Reading the interface between a minibinder and a streptococcal pyrophosphokinase

The target is 2-amino-4-hydroxy-6-hydroxymethyldihydropteridine pyrophosphokinase from Streptococcus pyogenes serotype M3, modelled with this sequence: MTIVYLSLGTNMGDRAAYLQKALEALADLPQTRLLAQSSIYETTAWGKTSQADFLNMAYQLDTQLTAADFLKETQAIEQSLGRVRHEKWGSRTIDIDILLFGEEVYDTKELKVPHPYMTERAFVLIPLLELQPDLKLPPNHKLLRDYLAALDQSDITLFSAQ

The starting design is a 79-residue minibinder: SILLRYYEYGTRQEGNRFLARLLAKMSPEDFEAFIRDLERLAREHPEHRQAYEEIIELSKDVREKLEKMPEARERLARQ

Predicted structure:
Amino acid sequence: MTIVYLSLGTNMGDRAAYLQKALEALADLPQTRLLAQSSIYETTAWGKTSQADFLNMAYQLDTQLTAADFLKETQAIEQSLGRVRHEKWGSRTIDIDILLFGEEVYDTKELKVPHPYMTERAFVLIPLLELQPDLKLPPNHKLLRDYLAALDQSDITLFSAQ
Amino acid sequence: SILLRYYEYGTRQEGNRFLARLLAKMSPEDFEAFIRDLERLAREHPEHRQAYEEIIELSKDVREKLEKMPEARERLARQ
């Protein structure tokens, strides 16, 4: 049994509906259950003028899957939700990133956990630390809230409270 | 290259933020030179032409948004 933290982000289509569909798919994974979900936050999108701002949230899960098998499942969910009718260039409708997989550390071409650069991203850390304010980064065991305190948080606002 | 730097982050949200920070620091003259350089790279590297053209269009959109949001531009430029 392993506690897993995920970051989800989307700025296409019905953003809140895609987040909910991702949650439902994640809760249906084998040997896996959703433990908690964060509020939804909105982050300034620096992209095409036709695209909405990003919605970001975090999920906490409990799984018996390995990190490699869990990654395959999250990638399958991304592909399943990424078939928006107007997507010509293969852009995903939703991004699902594994932030932490228990205390495990992976640094391979296929899997990087803890997620690289998560300590530099307020749009990741704000929803994550809502779920677990005292969370520490393996393997150095530094508090993630100390990383967040040093970041610019000005482009992130609450969109929908949990 | 800028193409490699953009895609190194692995998501559109992060790649677009990288681009916004870069563009926030540019004068109008620097921005025009940046676009000309990307257009040249698109011609010189036909195997990546579509990717360069996408970055050109994205950069123009981001630049326009930055000009409408001067406080956000200032914050990004300090990063």

The site is mostly loops. The target offers aromatic side chains at W46, F54, W89, Y117 and F123, positive charges at K48 and R121, and an acidic stretch from D152 to D155. All structures and outcomes here are computed judgments of the interface, and none has been checked by experiment. Each trial makes substitutions in the best binder so far, called the parent, and is compared with it.

Q: What does E14I/D61S do, removing an acid from each of helices 2 and 4?

A: Predicted binding is far weaker. In the parent, E14 lies against target R121 and F123, while D61 meets target K48 and T49 and hydrogen-bonds to the latter's backbone. The variant cannot be placed reliably, and neither substitution can be blamed alone.

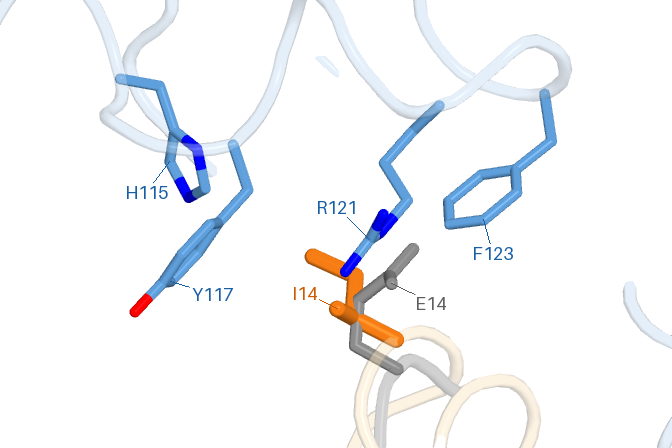
E14I near target H115, Y117, R121 and F123, with the old side chain gray, the new one orange and target residues blue. Dashes in these pictures mark polar contacts in a single prediction; the text follows the consensus of the predictions, so the two can differ.

Q: How does R75K, exchanging positive side chains on helix 5, fare?

A: It is expected to reduce affinity. Lysine keeps a hydrogen bond to target S154 and adds a salt bridge to target D152, but arginine's packing against S154 goes, as does binder Q79's bond to D152. The broader arginine head may suit this loop better.

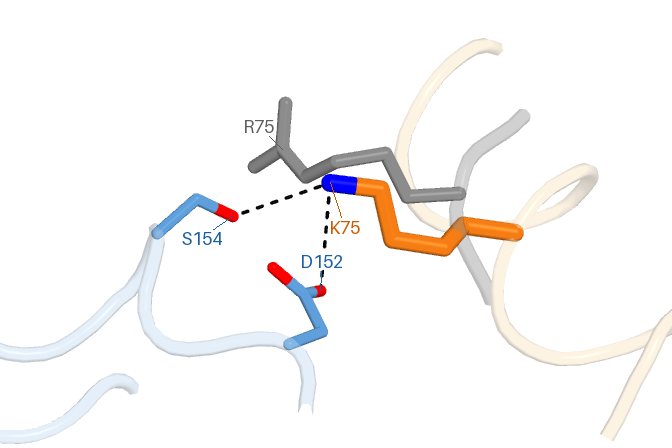
R75K beside target D152 and S154.

Q: What follows from R12V, at the start of helix 2?

A: Predicted binding is about the same. Arginine touches target F54 and hydrogen-bonds to target N11 and the R92 backbone. Valine leans instead on target K88 and W89, apparently an even exchange.

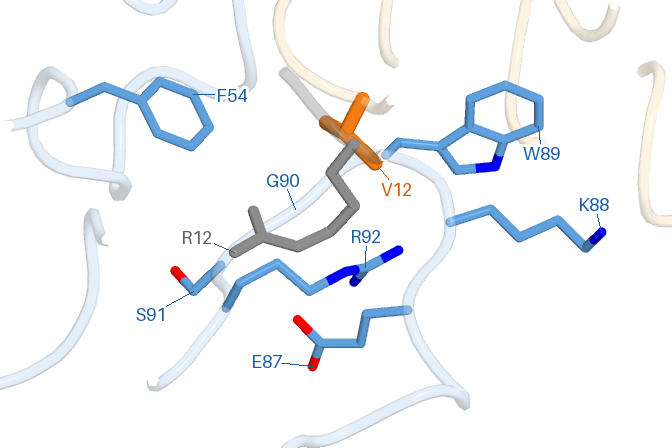
R12V with target F54 and the loop from E87 to R92.

Q: And Q79N, shortening the binder's terminal side chain?

A: Expected affinity hardly moves. The hydrogen bond to target D152 disappears and asparagine finds no lasting partner, so that bond seems dispensable.

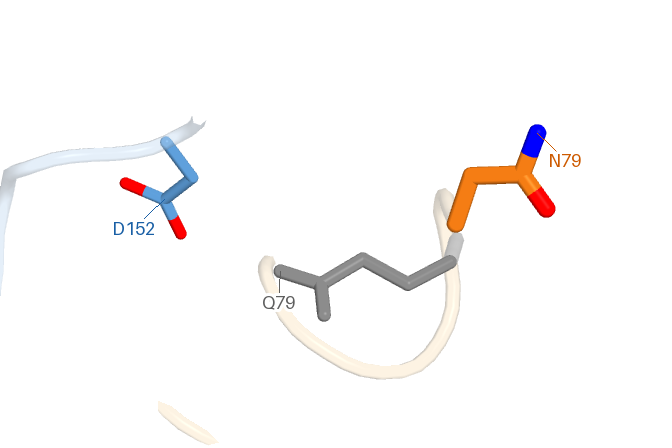
Q79N beside target D152.

Q: What happens with E14D, a shorter acid on helix 2?

A: It is predicted to leave binding essentially unchanged. Aspartate gives up target F123 but forms a salt bridge with target R121, which may compensate. The starting design remains the parent.

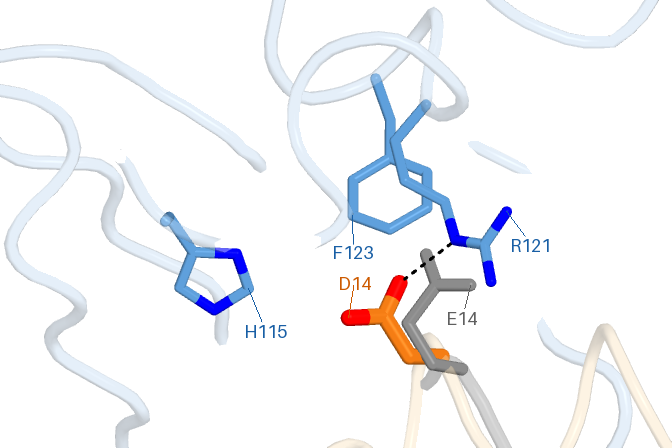
E14D with target H115, R121 and F123.

Q: What does R17Y do, one turn along the same helix?

A: It is predicted to improve binding and is carried forward. Arginine touches target F123 and pairs with target D155. Tyrosine loses that salt bridge but rests against both R121 and F123, while binder Y6 gains contacts with target Y117, E120 and R121. Removing a positive charge near R121 may matter as much as adding a ring.

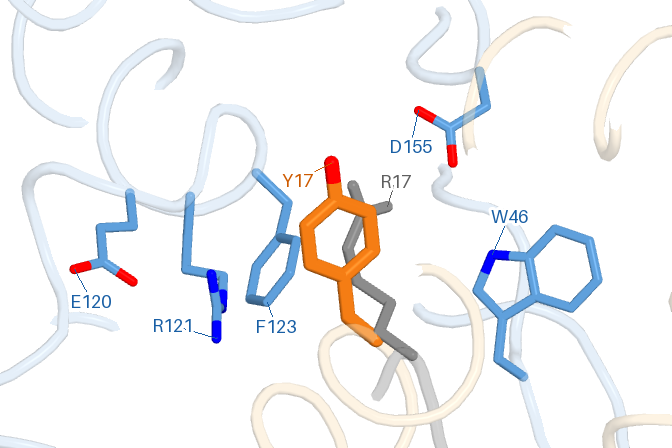
R17Y among target W46, E120, R121, F123 and D155.

Q: How does Y6L/E8Y, on helix 1, compare?

A: Predicted affinity stays level, and the parent is kept. Leucine retains contact with target Y117 and trades hydrogen bonds to target E120 and R121 for packing against target W89. Binder position 8 only grazes target K88 with either side chain.

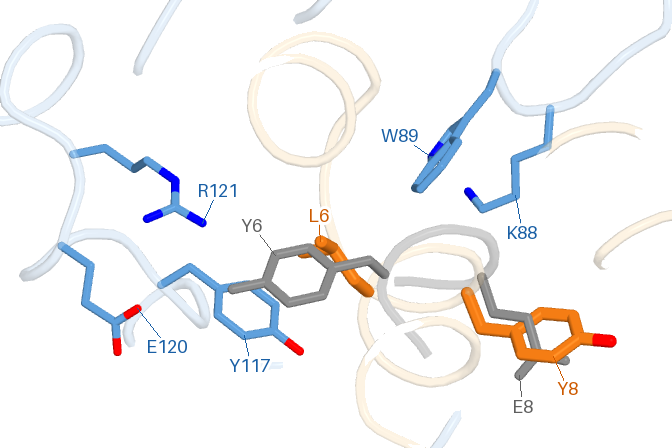
Y6L/E8Y with target K88, W89, Y117, E120 and R121.

Q: What comes of N16Q, lengthening an amide on helix 2?

A: The variant is expected to be a stronger binder and becomes the parent. Asparagine touches target W46 and hydrogen-bonds to its backbone. Glutamine does both, adds a bond to the target's G47 backbone, and fits against G47 and F54. The extra methylene probably supplies the reach.

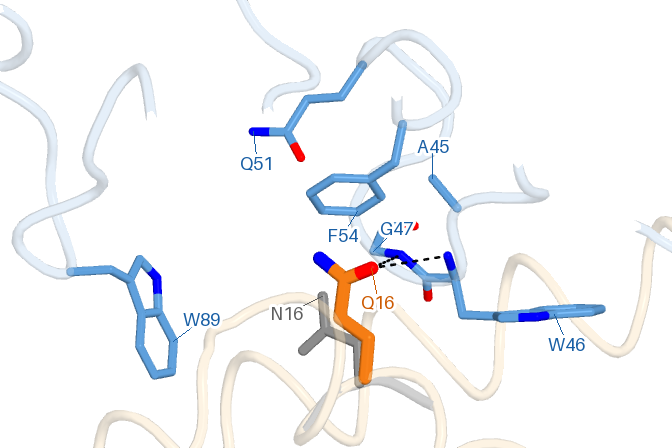
N16Q among target W46, G47, Q51 and F54.

Q: What about R12E/Y17G, both on helix 2?

A: Little change in affinity is expected, so the parent stands. Glutamate exchanges arginine's contacts, including a salt bridge to target D95, for target W89 and the G90 backbone. Glycine loses the ring's contacts with target R121 and F123, while binder E14 gains a salt bridge to R121. The effects may offset each other, or the ring may be inessential.

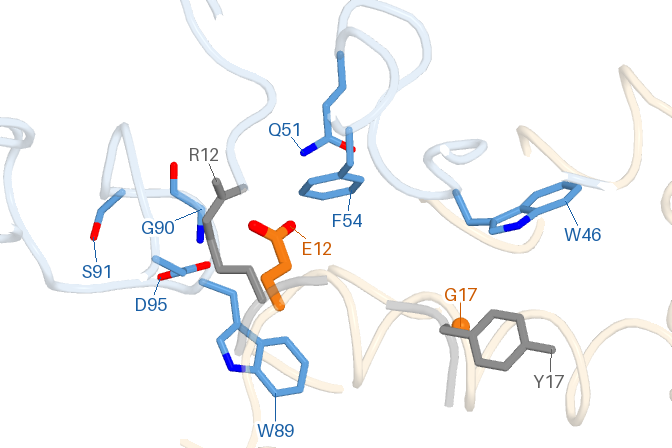
R12E/Y17G with target W46, F54, W89, G90 and D95.

Q: What does R75N do, putting a neutral amide on helix 5?

A: It is predicted to impair binding severely. The parent's arginine pairs with target D152 and hydrogen-bonds to target S154, whereas the variant has no trustworthy bound arrangement. Together with the lysine result, this suggests that arginine's shape and charge both count.

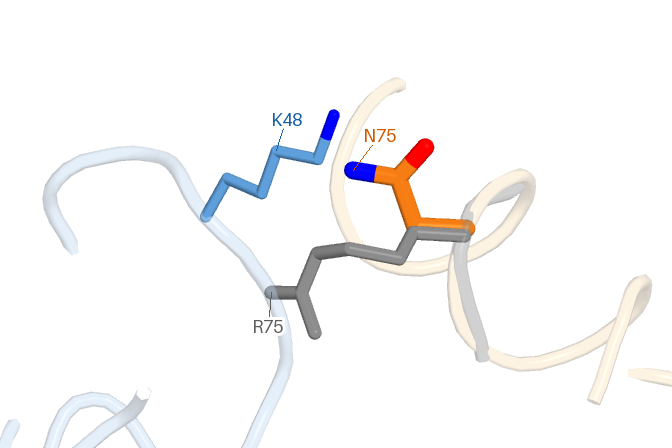
R75N, with the parent overlaid on the variant's pose and target K48 drawn.

Q: How does R12L, on helix 2, turn out?

A: Predicted binding is slightly stronger, and the substitution is kept. Leucine gives up target N11, F54, R92 and D95 to lie against W89, and binder R75 gains a salt bridge to target D155. Valine and glutamate also reach W89, so that contact alone is no explanation, though leucine may fit the ring a little better.

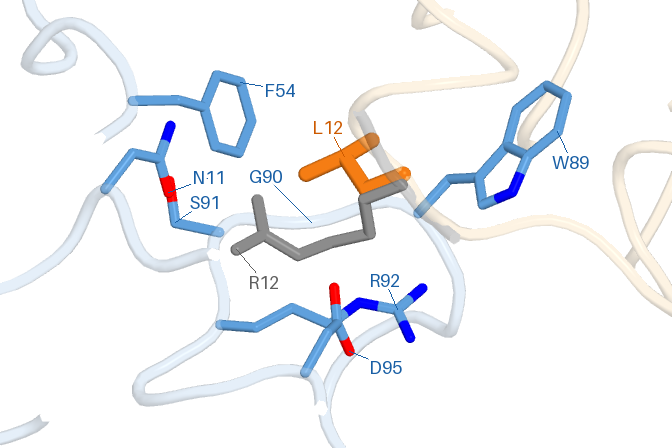
R12L among target N11, F54, W89, R92 and D95.

Q: What is the effect of Y6V/I55M, on helices 1 and 4?

A: The pair is expected to enhance affinity slightly and joins the parent. Valine keeps target Y117 but drops tyrosine's contacts with target W89, E120 and R121. Methionine touches W89 as isoleucine does, and binder D61 gains a salt bridge to target K48. These contacts do not clearly explain the gain, and neither substitution can take sole credit.

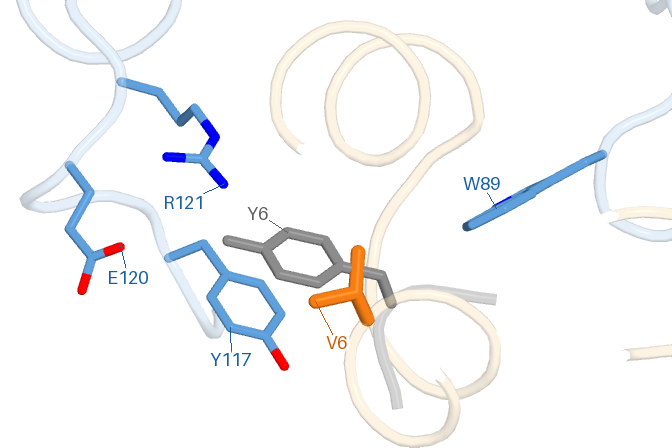
Y6V with target W89, Y117, E120 and R121.

Q: Where does E14D/S59A, on helices 2 and 4, lead?

A: This variant is expected to be a weaker binder. Aspartate replaces glutamate's hydrogen bond to target H115 and packing against target R121 and F123 with a salt bridge to R121. Binder position 59 makes no persistent target contact before or after. Elsewhere, binder D61 and R75 lose their salt bridges to target K48 and D155, respectively.

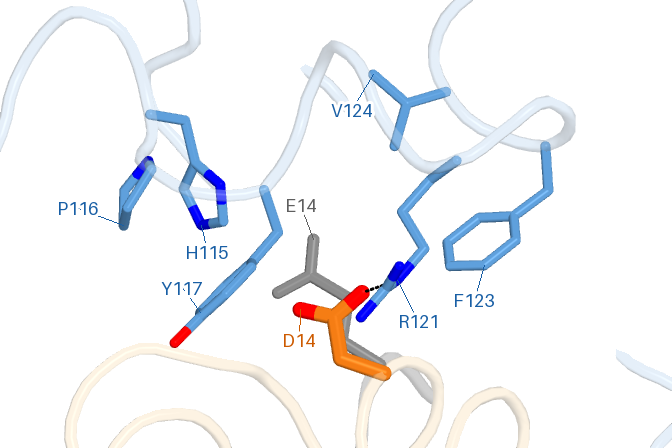
E14D among target H115, Y117, R121 and F123.

Q: What does F18E do, replacing a ring on helix 2 with an acid?

A: It is predicted to impair binding. Phenylalanine only brushes target R121, while glutamate forms a salt bridge with it but also approaches the target's negative E120. That repulsion, or the loss of binder E14's packing against R121, may outweigh the new pairing.

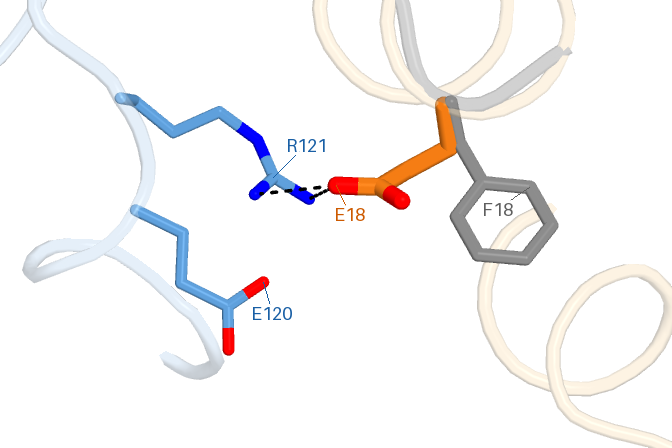
F18E beside target E120 and R121.

Q: How does E14D fare by itself in the present parent?

A: Predicted binding is about the same, and the parent stays. Aspartate again trades target H115 and F123 for a salt bridge with R121. The setback with E14D/S59A therefore points to S59A or the combination, although position 59 has no direct contact to explain it.

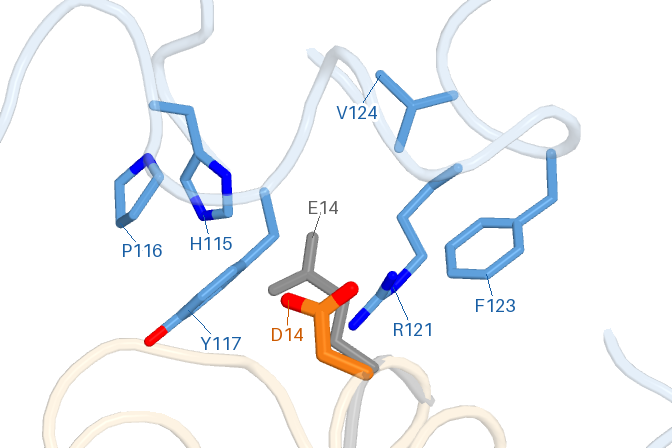
E14D with target H115, P116, R121 and F123.

Q: What results from V6W/A20I, enlarging side chains on helices 1 and 2?

A: It is expected to reduce affinity greatly. Tryptophan keeps target Y117 and adds target R121, and isoleucine touches target W46 as alanine does. However, binder Q16 loses its hold on target G47, and binder E14 no longer lies against R121. The added bulk may displace these neighbours, but either substitution could be responsible.

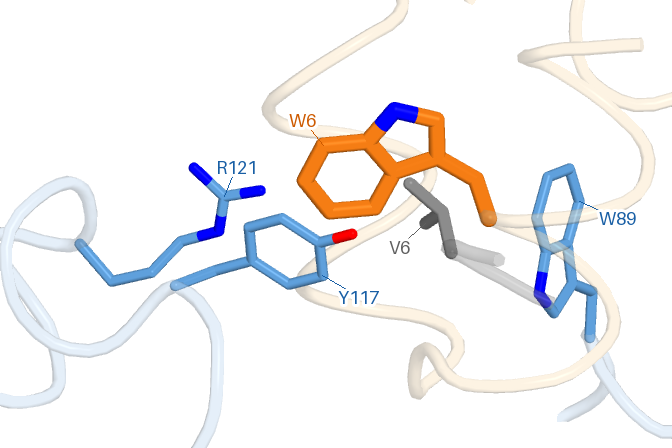
V6W with target W89, Y117 and R121.

The best design overall carries Y6V/R12L/N16Q/R17Y/I55M. Its predicted binding is far stronger than that of the start, with moderate confidence in the modelled interface. Its sequence is: SILLRVYEYGTLQEGQYFLARLLAKMSPEDFEAFIRDLERLAREHPEHRQAYEEMIELSKDVREKLEKMPEARERLARQ

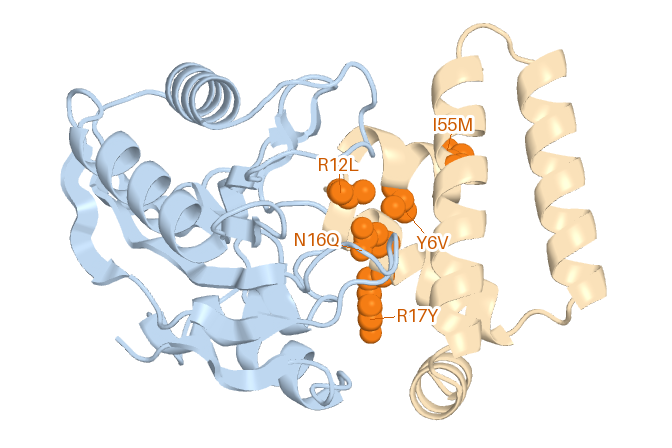
The final complex, with the target pale blue, the binder pale orange and side chains that differ from the start as orange spheres.

The predictions favor a binder that covers both of the site's tryptophans with largely nonpolar side chains. Binder A20, V62, L66, M69, A72 and L76 surround target W46, while binder Y7, L12, M55 and L58 meet target W89, though most of these positions go unvaried. On helix 2, Q13 contacts target F54, N56 and F123 in both the starting and final designs. The clearest preferences are glutamine at binder position 16, reaching the target backbone at W46 and G47, tyrosine over arginine at 17, beside target R121, and arginine at 75, facing the acidic loop. Position 12 is tolerant, with a slight preference for leucine, and position 14 accepts either acid.

The predictions disfavor lysine or asparagine at binder position 75, glutamate at 18 near target E120, and the combination E14D/S59A. They weigh heavily against removing the acids at 14 and 61 together, or adding bulk at 6 and 20 together.